Interviewer: One tyrosine on the target meets both interface helices of a 65-residue minibinder. It belongs to a DUF934 domain-containing protein from Azonexus sp.

The target sequence is MSQLIKNQAVAVDAWQKLEIPEGETPETVALPAGDILFPLAVWQARKTEIISGHKRIGLWLEPADRVEDVAGDLDYFIVIAINFPKFVDGRGYSTASLLRQRYAYPGELRAVGDVLHDQLFYMLRVGFDSYALKDGKNAVYAIEAGFSTFGETYQASTRQPQPLFRRRA

The starting binder is QSLFEFLIKNGITPDIFFDFLLDYLEEILESDDDYSQEDLDEFDRGMEINMYYLRYYKYYYYYYQ

Computed backbone of the complex, before any changes:
């Protein structure tokens, strides 16, 4: 079960990634109703159709996707999800930095995929503001362990025997 | 000598290590009116190794010593 963190709190996630079934293509896949994260190739093939059929639009970027290929369309997206297929894949950090620093994207940047608590602080620093944790990971623990001490008052000190209390340094 | 021991000896915490990576990324993105894709690709290739080391360095820094 994947949990969503937004604004350093557990959140309800209405967004669903459009999956392209085997045998389909970006040009042929059915476009479902609702809050959909469209892969870049689907957006490029079906932009006019998506705009006419969806009130809220999201984008899903893979590590090899180039921000330049969608830079002219950024205003359409309420959320851009950036996939981390493996925790070591660093391309999502450069993608987020590009979106924030070069293109001034103001919307929600979401880390998805192999997202673990020990990456959250670094993701926050490059401009992510929501995080869909890897399946089976606990959002409450990740908030406590992964961000600044802002949210680690009494609870952190009483239930966490780890030597992480100098992490702010 | 171990990379992690070198980093600790020089006061480079895991968070400072990441700050160096970010500073380098920011330098690439601000090199001219348009960034060099070759430089960004090189950064991205290095990041796989750096993120791997960063996780183990965090473990070493906070738990092993």
């Amino acid at each position: 079960m994947s949990q969503l963190i937004k604004n350093q709190a557990v959140a309800v996630d209405a967004w669903q990634k459009l999956e392209i079934p085997e045998g389909e293509t970006p040009e042929t896949v059915a476009l479902p109703a609702g809050d959909i994260l469209f892969p870049l190739a689907v957006w490029q093939a079906r932009k006019t159709e998506i705009i006419s059929g969806h009130k809220r639009i999201g984008l899903w970027l893979e590590p090899a996707d180039r921000v330049e290929d969608v830079a002219g369309d950024l205003d359409y997206f309420i959320v851009i999800a950036i996939n981390f297929p493996k925790f070591v894949d660093g391309r999502g950090y450069s993608t987020a930095s590009l979106l924030r620093q070069r293109y001034a994207y103001p919307g929600e940047l979401r880390a998805v995929g192999d997202v673990l608590h020990d990456q959250l602080f670094y993701m926050l620093r490059v401009g992510f503001d929501s995080y869909a944790l890897k399946d089976g990971k606990n959002a409450v623990y990740a908030i406590e362990a992964g961000f600044s001490t802002f949210g680690e008052t009494y609870q952190a000190s009483t239930r966490q025997p780890q030597p992480l209390f100098r992490r702010r340094a | 000598q171990s990379l992690f021991e070198f980093l600790i000896k020089n006061g480079i915490t895991p968070d400072i290590f990441f700050d160096f990576l970010l500073d380098y990324l920011e330098e690439i993105l601000e090199s001219d009116d348009d960034y060099s894709q070759e430089d960004l690709d090189e950064f991205d290739r290095g990041m796989e190794i750096n993120m791997y080391y960063l996780r183990y360095y965090k473990y070493y820094y906070y738990y092993y010593q």

What surrounds that tyrosine?

Designer: Target Tyr122 shares a patch with Arg125 and Val126. The binder's second helix runs from there past target Ser94, Ser97 and Leu98, a loop meets Arg102, and the third helix returns across Val88 and Phe87. All structures and binding effects here are computed, with none tested by experiment.

Interviewer: What is your best estimate for a variant with binder Ile16 to Glu, Glu26 to Lys and Tyr52 to Ile?

Designer: It preserves binding, by this estimate. The pose shifts, but position 16 still has no steady partner. Lys26 rests against target Gln101, which the glutamate only grazed, and Ile52 covers target Val88 as the tyrosine did. The starting design remains the incumbent, our best so far.

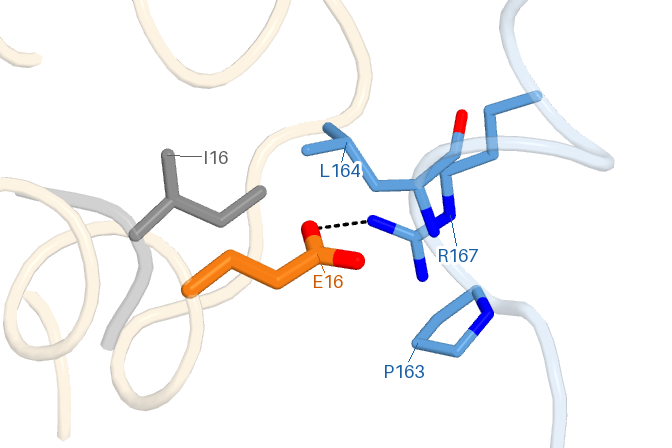
Ile16 to Glu with target Pro163, Leu164 and Arg167, showing the old side chain in gray, the new in orange and target residues in blue. Here and below, any dashes link polar atoms that lie close in one sampled model; a bond that most other predictions lack is treated as absent in the text.

Interviewer: If we swap in Phe18 to Tyr, Leu25 to Val and Glu48 to Arg, does the binder hold on differently?

Designer: Yes, it is predicted to lose hold badly, with no reliable pose. In the incumbent, Phe18 lies against target Tyr122, Arg125 and Val126, Leu25 against Ser94 and Ser97, and Glu48 against Val88. An added hydroxyl, a shorter side chain or a reversed charge could each be responsible.

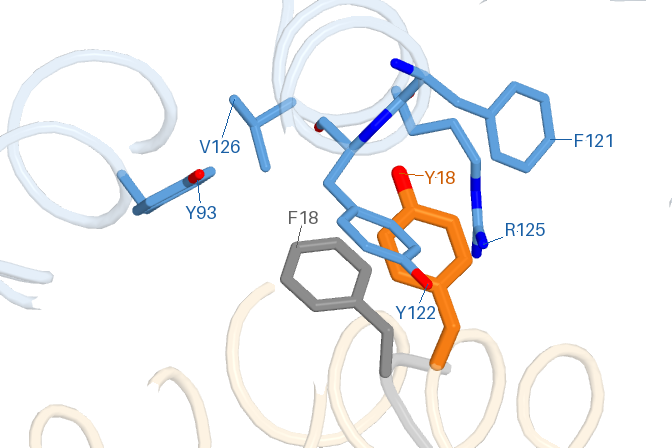
Phe18 to Tyr, laid onto the earlier pose, with target Tyr122, Arg125 and Val126.

Interviewer: Does Leu22 to Ser show enhanced affinity over the incumbent?

Designer: No, predicted affinity is greatly diminished, and the binder's placement becomes uncertain. Leu22, on the second helix, packs against target Arg125 and Val126. Serine is probably too small and polar to cover the valine and the arginine's hydrocarbon stem.

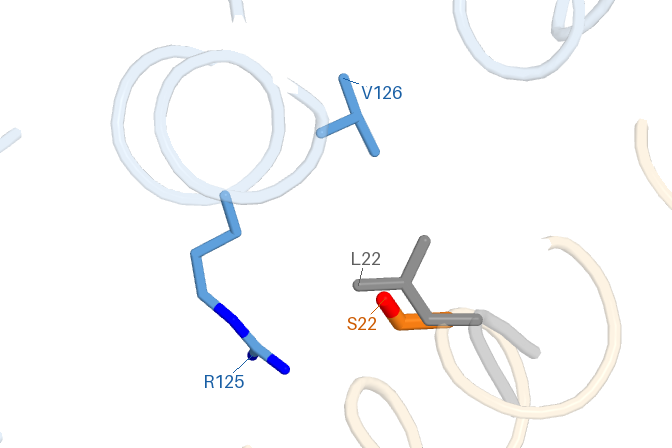
Leu22 to Ser, laid onto the earlier pose, with target Arg125 and Val126.

Interviewer: Say whether Glu26 to Asp hurts or helps.

Designer: Neither, in the model. The shorter acid forms a hydrogen bond to target Gln101, which the glutamate hardly reached. That bond may merely replace bonds to water, and the incumbent stays.

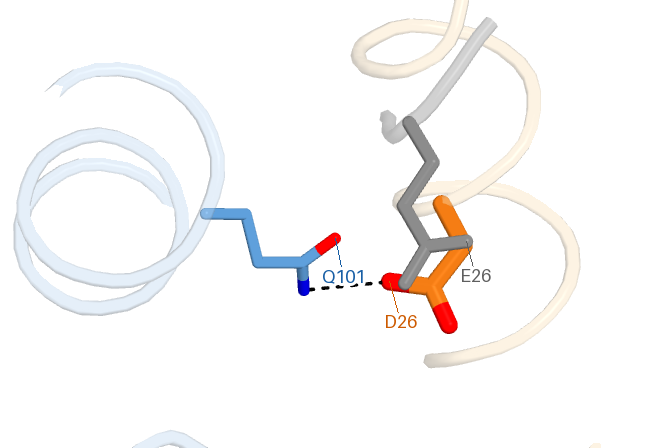
Glu26 to Asp with target Gln101.

Interviewer: In the model, do Glu26 to Lys, Tyr35 to Phe and Leu54 to Val tighten or loosen the complex?

Designer: They loosen the modelled complex, leaving no dependable pose. Tyr35, in the binder's loop, hydrogen-bonds to target Glu68 and packs against Leu98 and Arg102; phenylalanine lacks the hydroxyl for that bond. Valine shortens the side chain touching target Tyr122. Lys26 appears in an earlier neutral variant, so I suspect the other two, without being able to separate them.

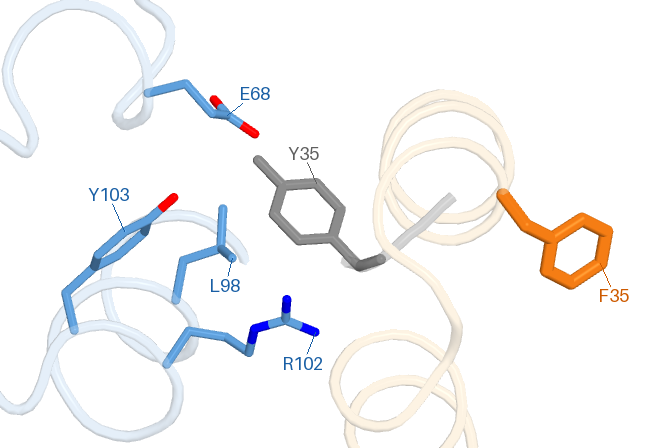
Tyr35 to Phe, laid onto the earlier pose, with target Glu68, Leu98, Arg102 and Tyr103.

Interviewer: Is Leu25 to Phe an upgrade for binding?

Designer: No, it's a large predicted downgrade, without a trustworthy pose. Leu25 fits against target Ser94 and Ser97. In this binder's arrangement, a rigid ring may not find room so close to the target helix.

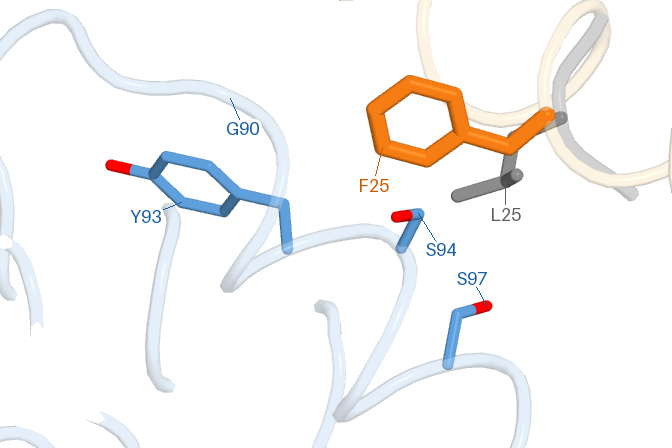
Leu25 to Phe with target Gly90, Tyr93, Ser94 and Ser97.

Interviewer: Would you estimate that Leu29 to Thr, Tyr52 to Lys and Tyr62 to Lys strengthen, weaken or preserve binding?

Designer: They strengthen it greatly, by this estimate, and all three enter the new incumbent. Thr29 keeps the leucine's packing on target Ser97 and Leu98 and its backbone bond to Arg102, while adding a hydrogen bond to Ser97. Lys52 still covers target Val88, and Lys62 gives up the tyrosine's faint touch on Arg166.

The pose also shifts. Binder Pro14 and Asp15 reach target Phe150, with Asp15 bonding to its backbone, while binder Asp34 loses its salt bridge to Arg102 and Tyr35 leaves Leu98. Threonine suits a spot between a serine and a leucine, but no single replacement can take the credit.

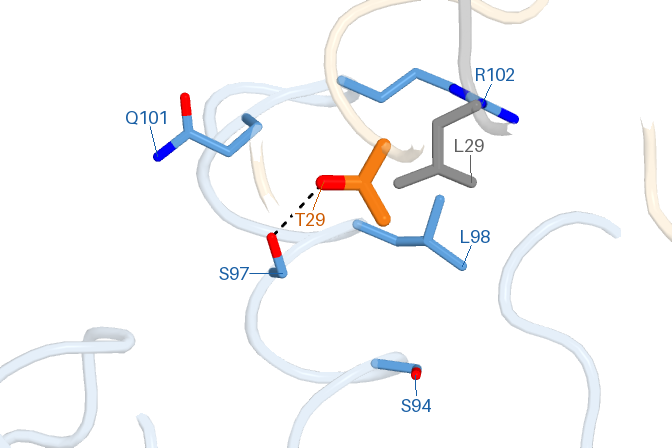
Leu29 to Thr with target Ser94, Ser97, Leu98, Gln101 and Arg102.

Interviewer: With Glu26 to Asp, Arg55 to Lys and Tyr61 to Lys, does the binder hold on any differently?

Designer: Yes, its predicted hold is far weaker, and no clear pose emerges. In the incumbent, Glu26 touches target Gln101, Tyr61 packs against Phe150, and Arg55 lies on Phe87 while forming a salt bridge with Asp118. Lysine keeps the charge at 55 but lacks arginine's flat tip, which might matter, though the three effects are entangled.

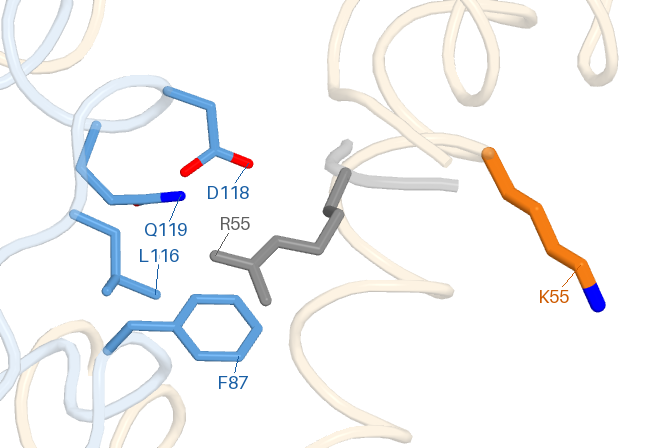
Arg55 to Lys, laid onto the earlier pose, with target Phe87, Leu116, Asp118 and Gln119.

Interviewer: Does Tyr61 to Arg enhance affinity over the incumbent?

Designer: Yes, predicted affinity is enhanced, and this becomes the incumbent. Arg61, late in the third helix, only brushes target Phe150, where the tyrosine packed, so its own contacts don't explain the gain. The shifted pose may: binder Pro14 and Asp15 gain backbone hydrogen bonds with target Tyr122, and Asp33 gains one with Arg102. Meanwhile binder Leu22 leaves Val126, Leu25 leaves Tyr93 and Glu26 leaves Gln101.

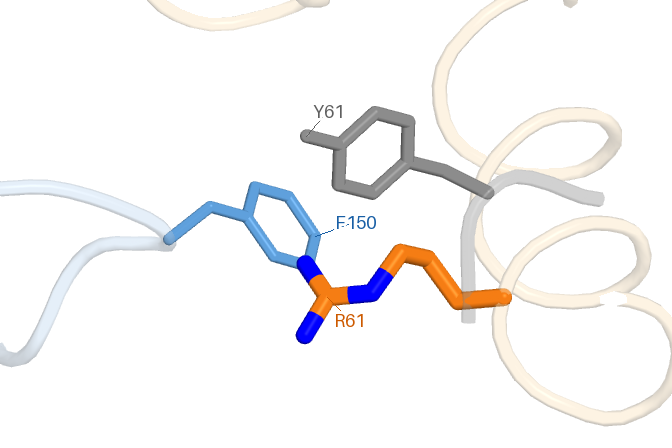
Tyr61 to Arg, with the old binder laid onto the new pose, beside target Phe150.

Interviewer: Do Glu26 to Asp, Glu30 to Asp and Ser36 to Thr hurt or help?

Designer: They hurt severely in the prediction, which gives no convincing pose. Glu26 and Ser36 have no steady target partners, and Glu30 only skims target Gln101, so contacts explain little. Aspartate favors helices less than glutamate does, and two together might unsettle the second helix.

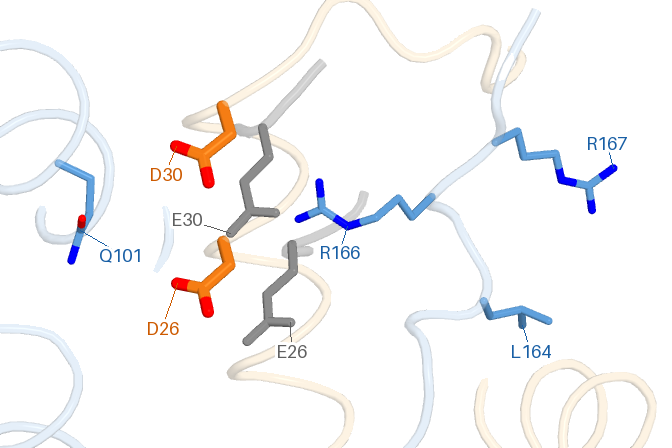
Glu26 to Asp and Glu30 to Asp with target Gln101, Leu164, Arg166 and Arg167.

Interviewer: On the present incumbent, does Leu25 to Phe tighten or loosen the complex?

Designer: Neither; the modelled complex is about as tight, and we keep leucine. The ring retains target Ser94 and Ser97 and adds Leu98, but binder Thr29 stops packing on Ser97 and Leu98, and Leu22 loses Arg125. This replacement is very costly in the starting design, so the shifted pose seems to make room for it, at its neighbors' expense.

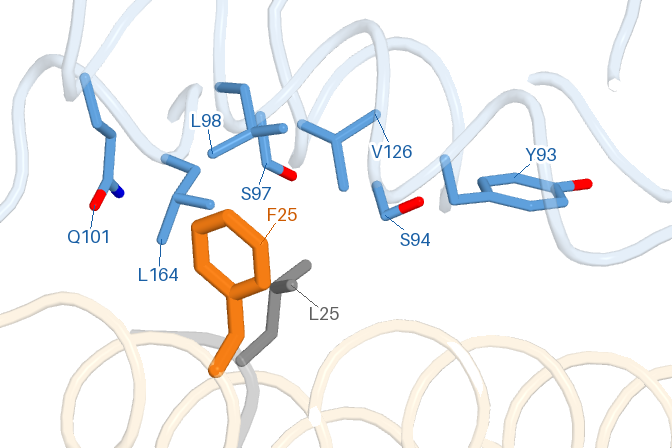
Leu25 to Phe with target Tyr93, Ser94, Ser97, Leu98 and Gln101.

Interviewer: Is Asp15 to Asn an upgrade over the incumbent?

Designer: No, it's a predicted sideways move, so aspartate stays. Asparagine keeps both hydrogen bonds with target Tyr122 and the contact with Thr149, but loses the packing and backbone bond at Phe150. Elsewhere, binder Thr29 no longer packs on Ser97, nor Tyr35 on Glu68. The negative charge appears dispensable here.

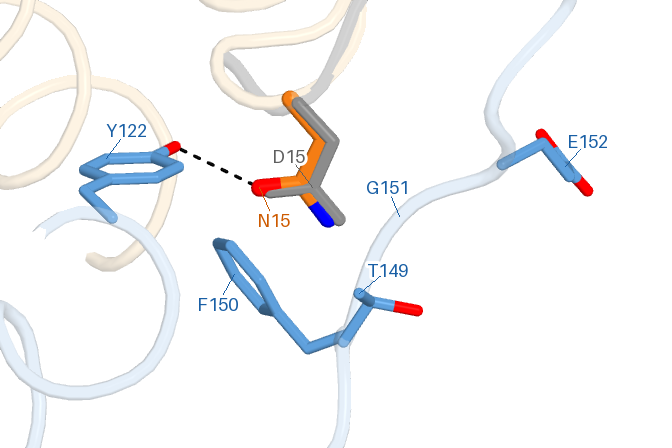
Asp15 to Asn with target Tyr122, Thr149 and Phe150.

Interviewer: What is your best estimate for Phe43 to Asp?

Designer: It weakens binding sharply, by this estimate, and the pose is unresolved. Phe43, on the third helix, packs against target Tyr93 and Ser94. Aspartate would remove that broad nonpolar surface and probably put a charge where it is poorly hydrated.

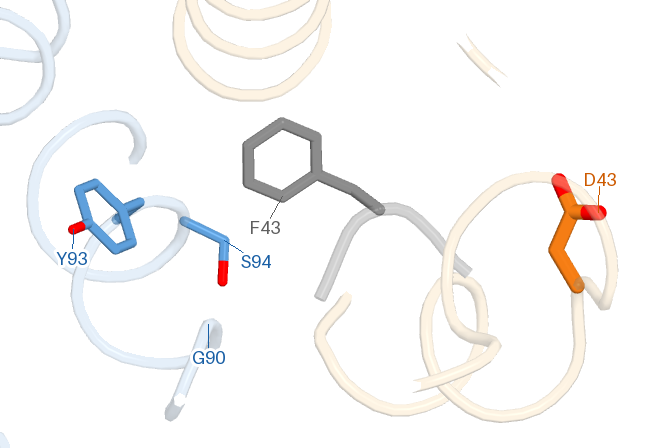
Phe43 to Asp, laid onto the earlier pose, with target Gly90, Tyr93 and Ser94.

Interviewer: If we swap in Asp44 to His, Glu48 to Trp and Leu54 to Asn, does the hold change?

Designer: Yes, the binder is expected to lose much of its hold, with no settled placement. Asp44 hydrogen-bonds to target Ser94 and sits against Gly90 and Arg91, Glu48 touches Val88, and Leu54 now packs against Asp118 and Phe150. The larger rings could crowd the target, and asparagine offers less nonpolar surface, but I can't apportion the loss.

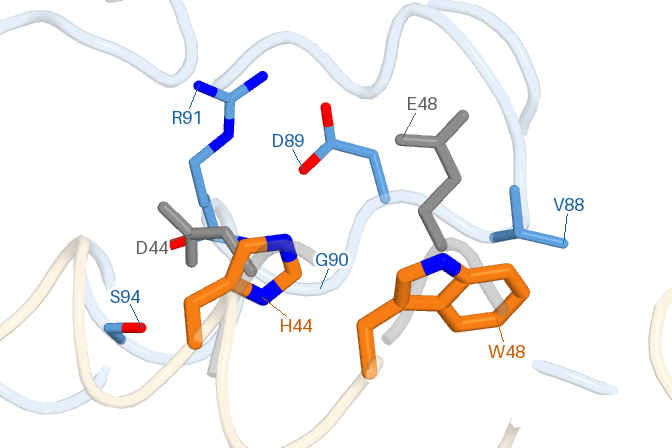
Asp44 to His and Glu48 to Trp with target Val88, Asp89, Gly90, Arg91 and Ser94.

Interviewer: Does the variant with Ile28 to Asp, Met51 to Ser and Leu54 to Val show enhanced affinity?

Designer: No, computed affinity is much diminished, and no pose is credible. Met51 reaches target Phe87, Val88, Gln119 and Tyr122, a span serine could hardly fill. Valine shortens the side chain facing target Asp118 and Phe150. Ile28 bonds to target Arg102 through its backbone, which aspartate might displace by disturbing the helix. Any of these could contribute.

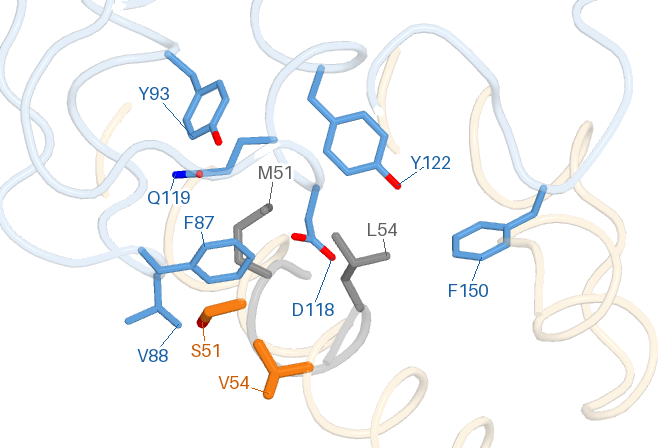
Met51 to Ser and Leu54 to Val, laid onto the earlier pose, with target Phe87, Val88, Asp118, Gln119, Tyr122 and Phe150.

Interviewer: Say whether Tyr57 to Asn hurts or helps.

Designer: It hurts a great deal in the model, leaving the pose in doubt. Tyr57 packs against target Phe150, and a small amide probably cannot replace that aromatic contact.

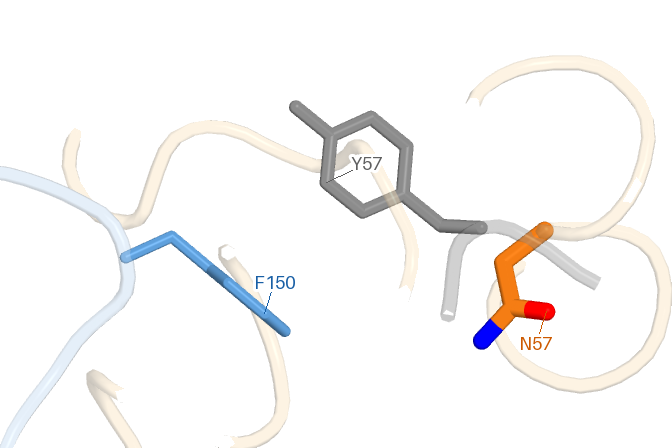
Tyr57 to Asn, laid onto the earlier pose, with target Phe150.

Interviewer: Which design comes out best?

Designer: The one carrying Leu29 to Thr, Tyr52 to Lys, Tyr61 to Arg and Tyr62 to Lys. It is predicted to bind far better than the start, with a confidently modelled interface.

Its sequence is QSLFEFLIKNGITPDIFFDFLLDYLEEITESDDDYSQEDLDEFDRGMEINMKYLRYYKYYRKYYQ

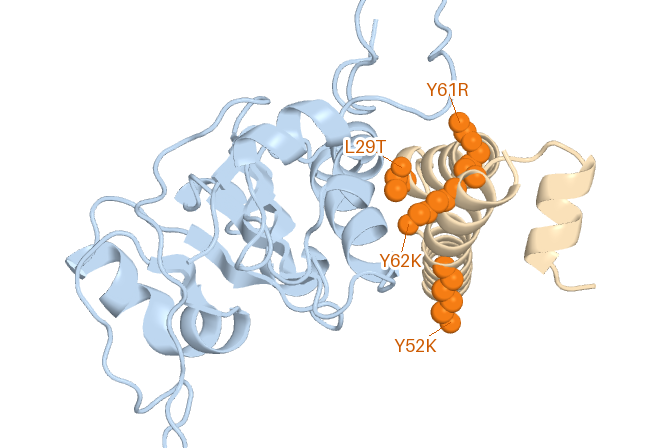
The whole final complex, with the target pale blue, the binder pale orange and side chains that differ from the start as orange spheres.

Interviewer: What does this target want from a binder?

Designer: The predictions favor substantial nonpolar or aromatic side chains at binder Leu22 against target Arg125, Phe43 against Tyr93, and Tyr57 against Phe150. A small polar replacement at any of these is very costly on its own. Phe18 and Met51 around target Tyr122, and Leu54 beside Phe150, also look worth keeping, though that evidence comes from combined replacements.

Around this packing, the models favor hydrogen bonds from binder position 15 to target Tyr122, whether acid or amide, from Tyr35 to Glu68, from Asp44 to Ser94, and from the backbone in and just before the loop to Arg102. They also favor Thr29, Lys52 and Lys62 as a set, and arginine over tyrosine at 61. Extra bulk at 25 brings no predicted gain and can be costly. Above all, they advise against trading the large packing side chains for small polar ones.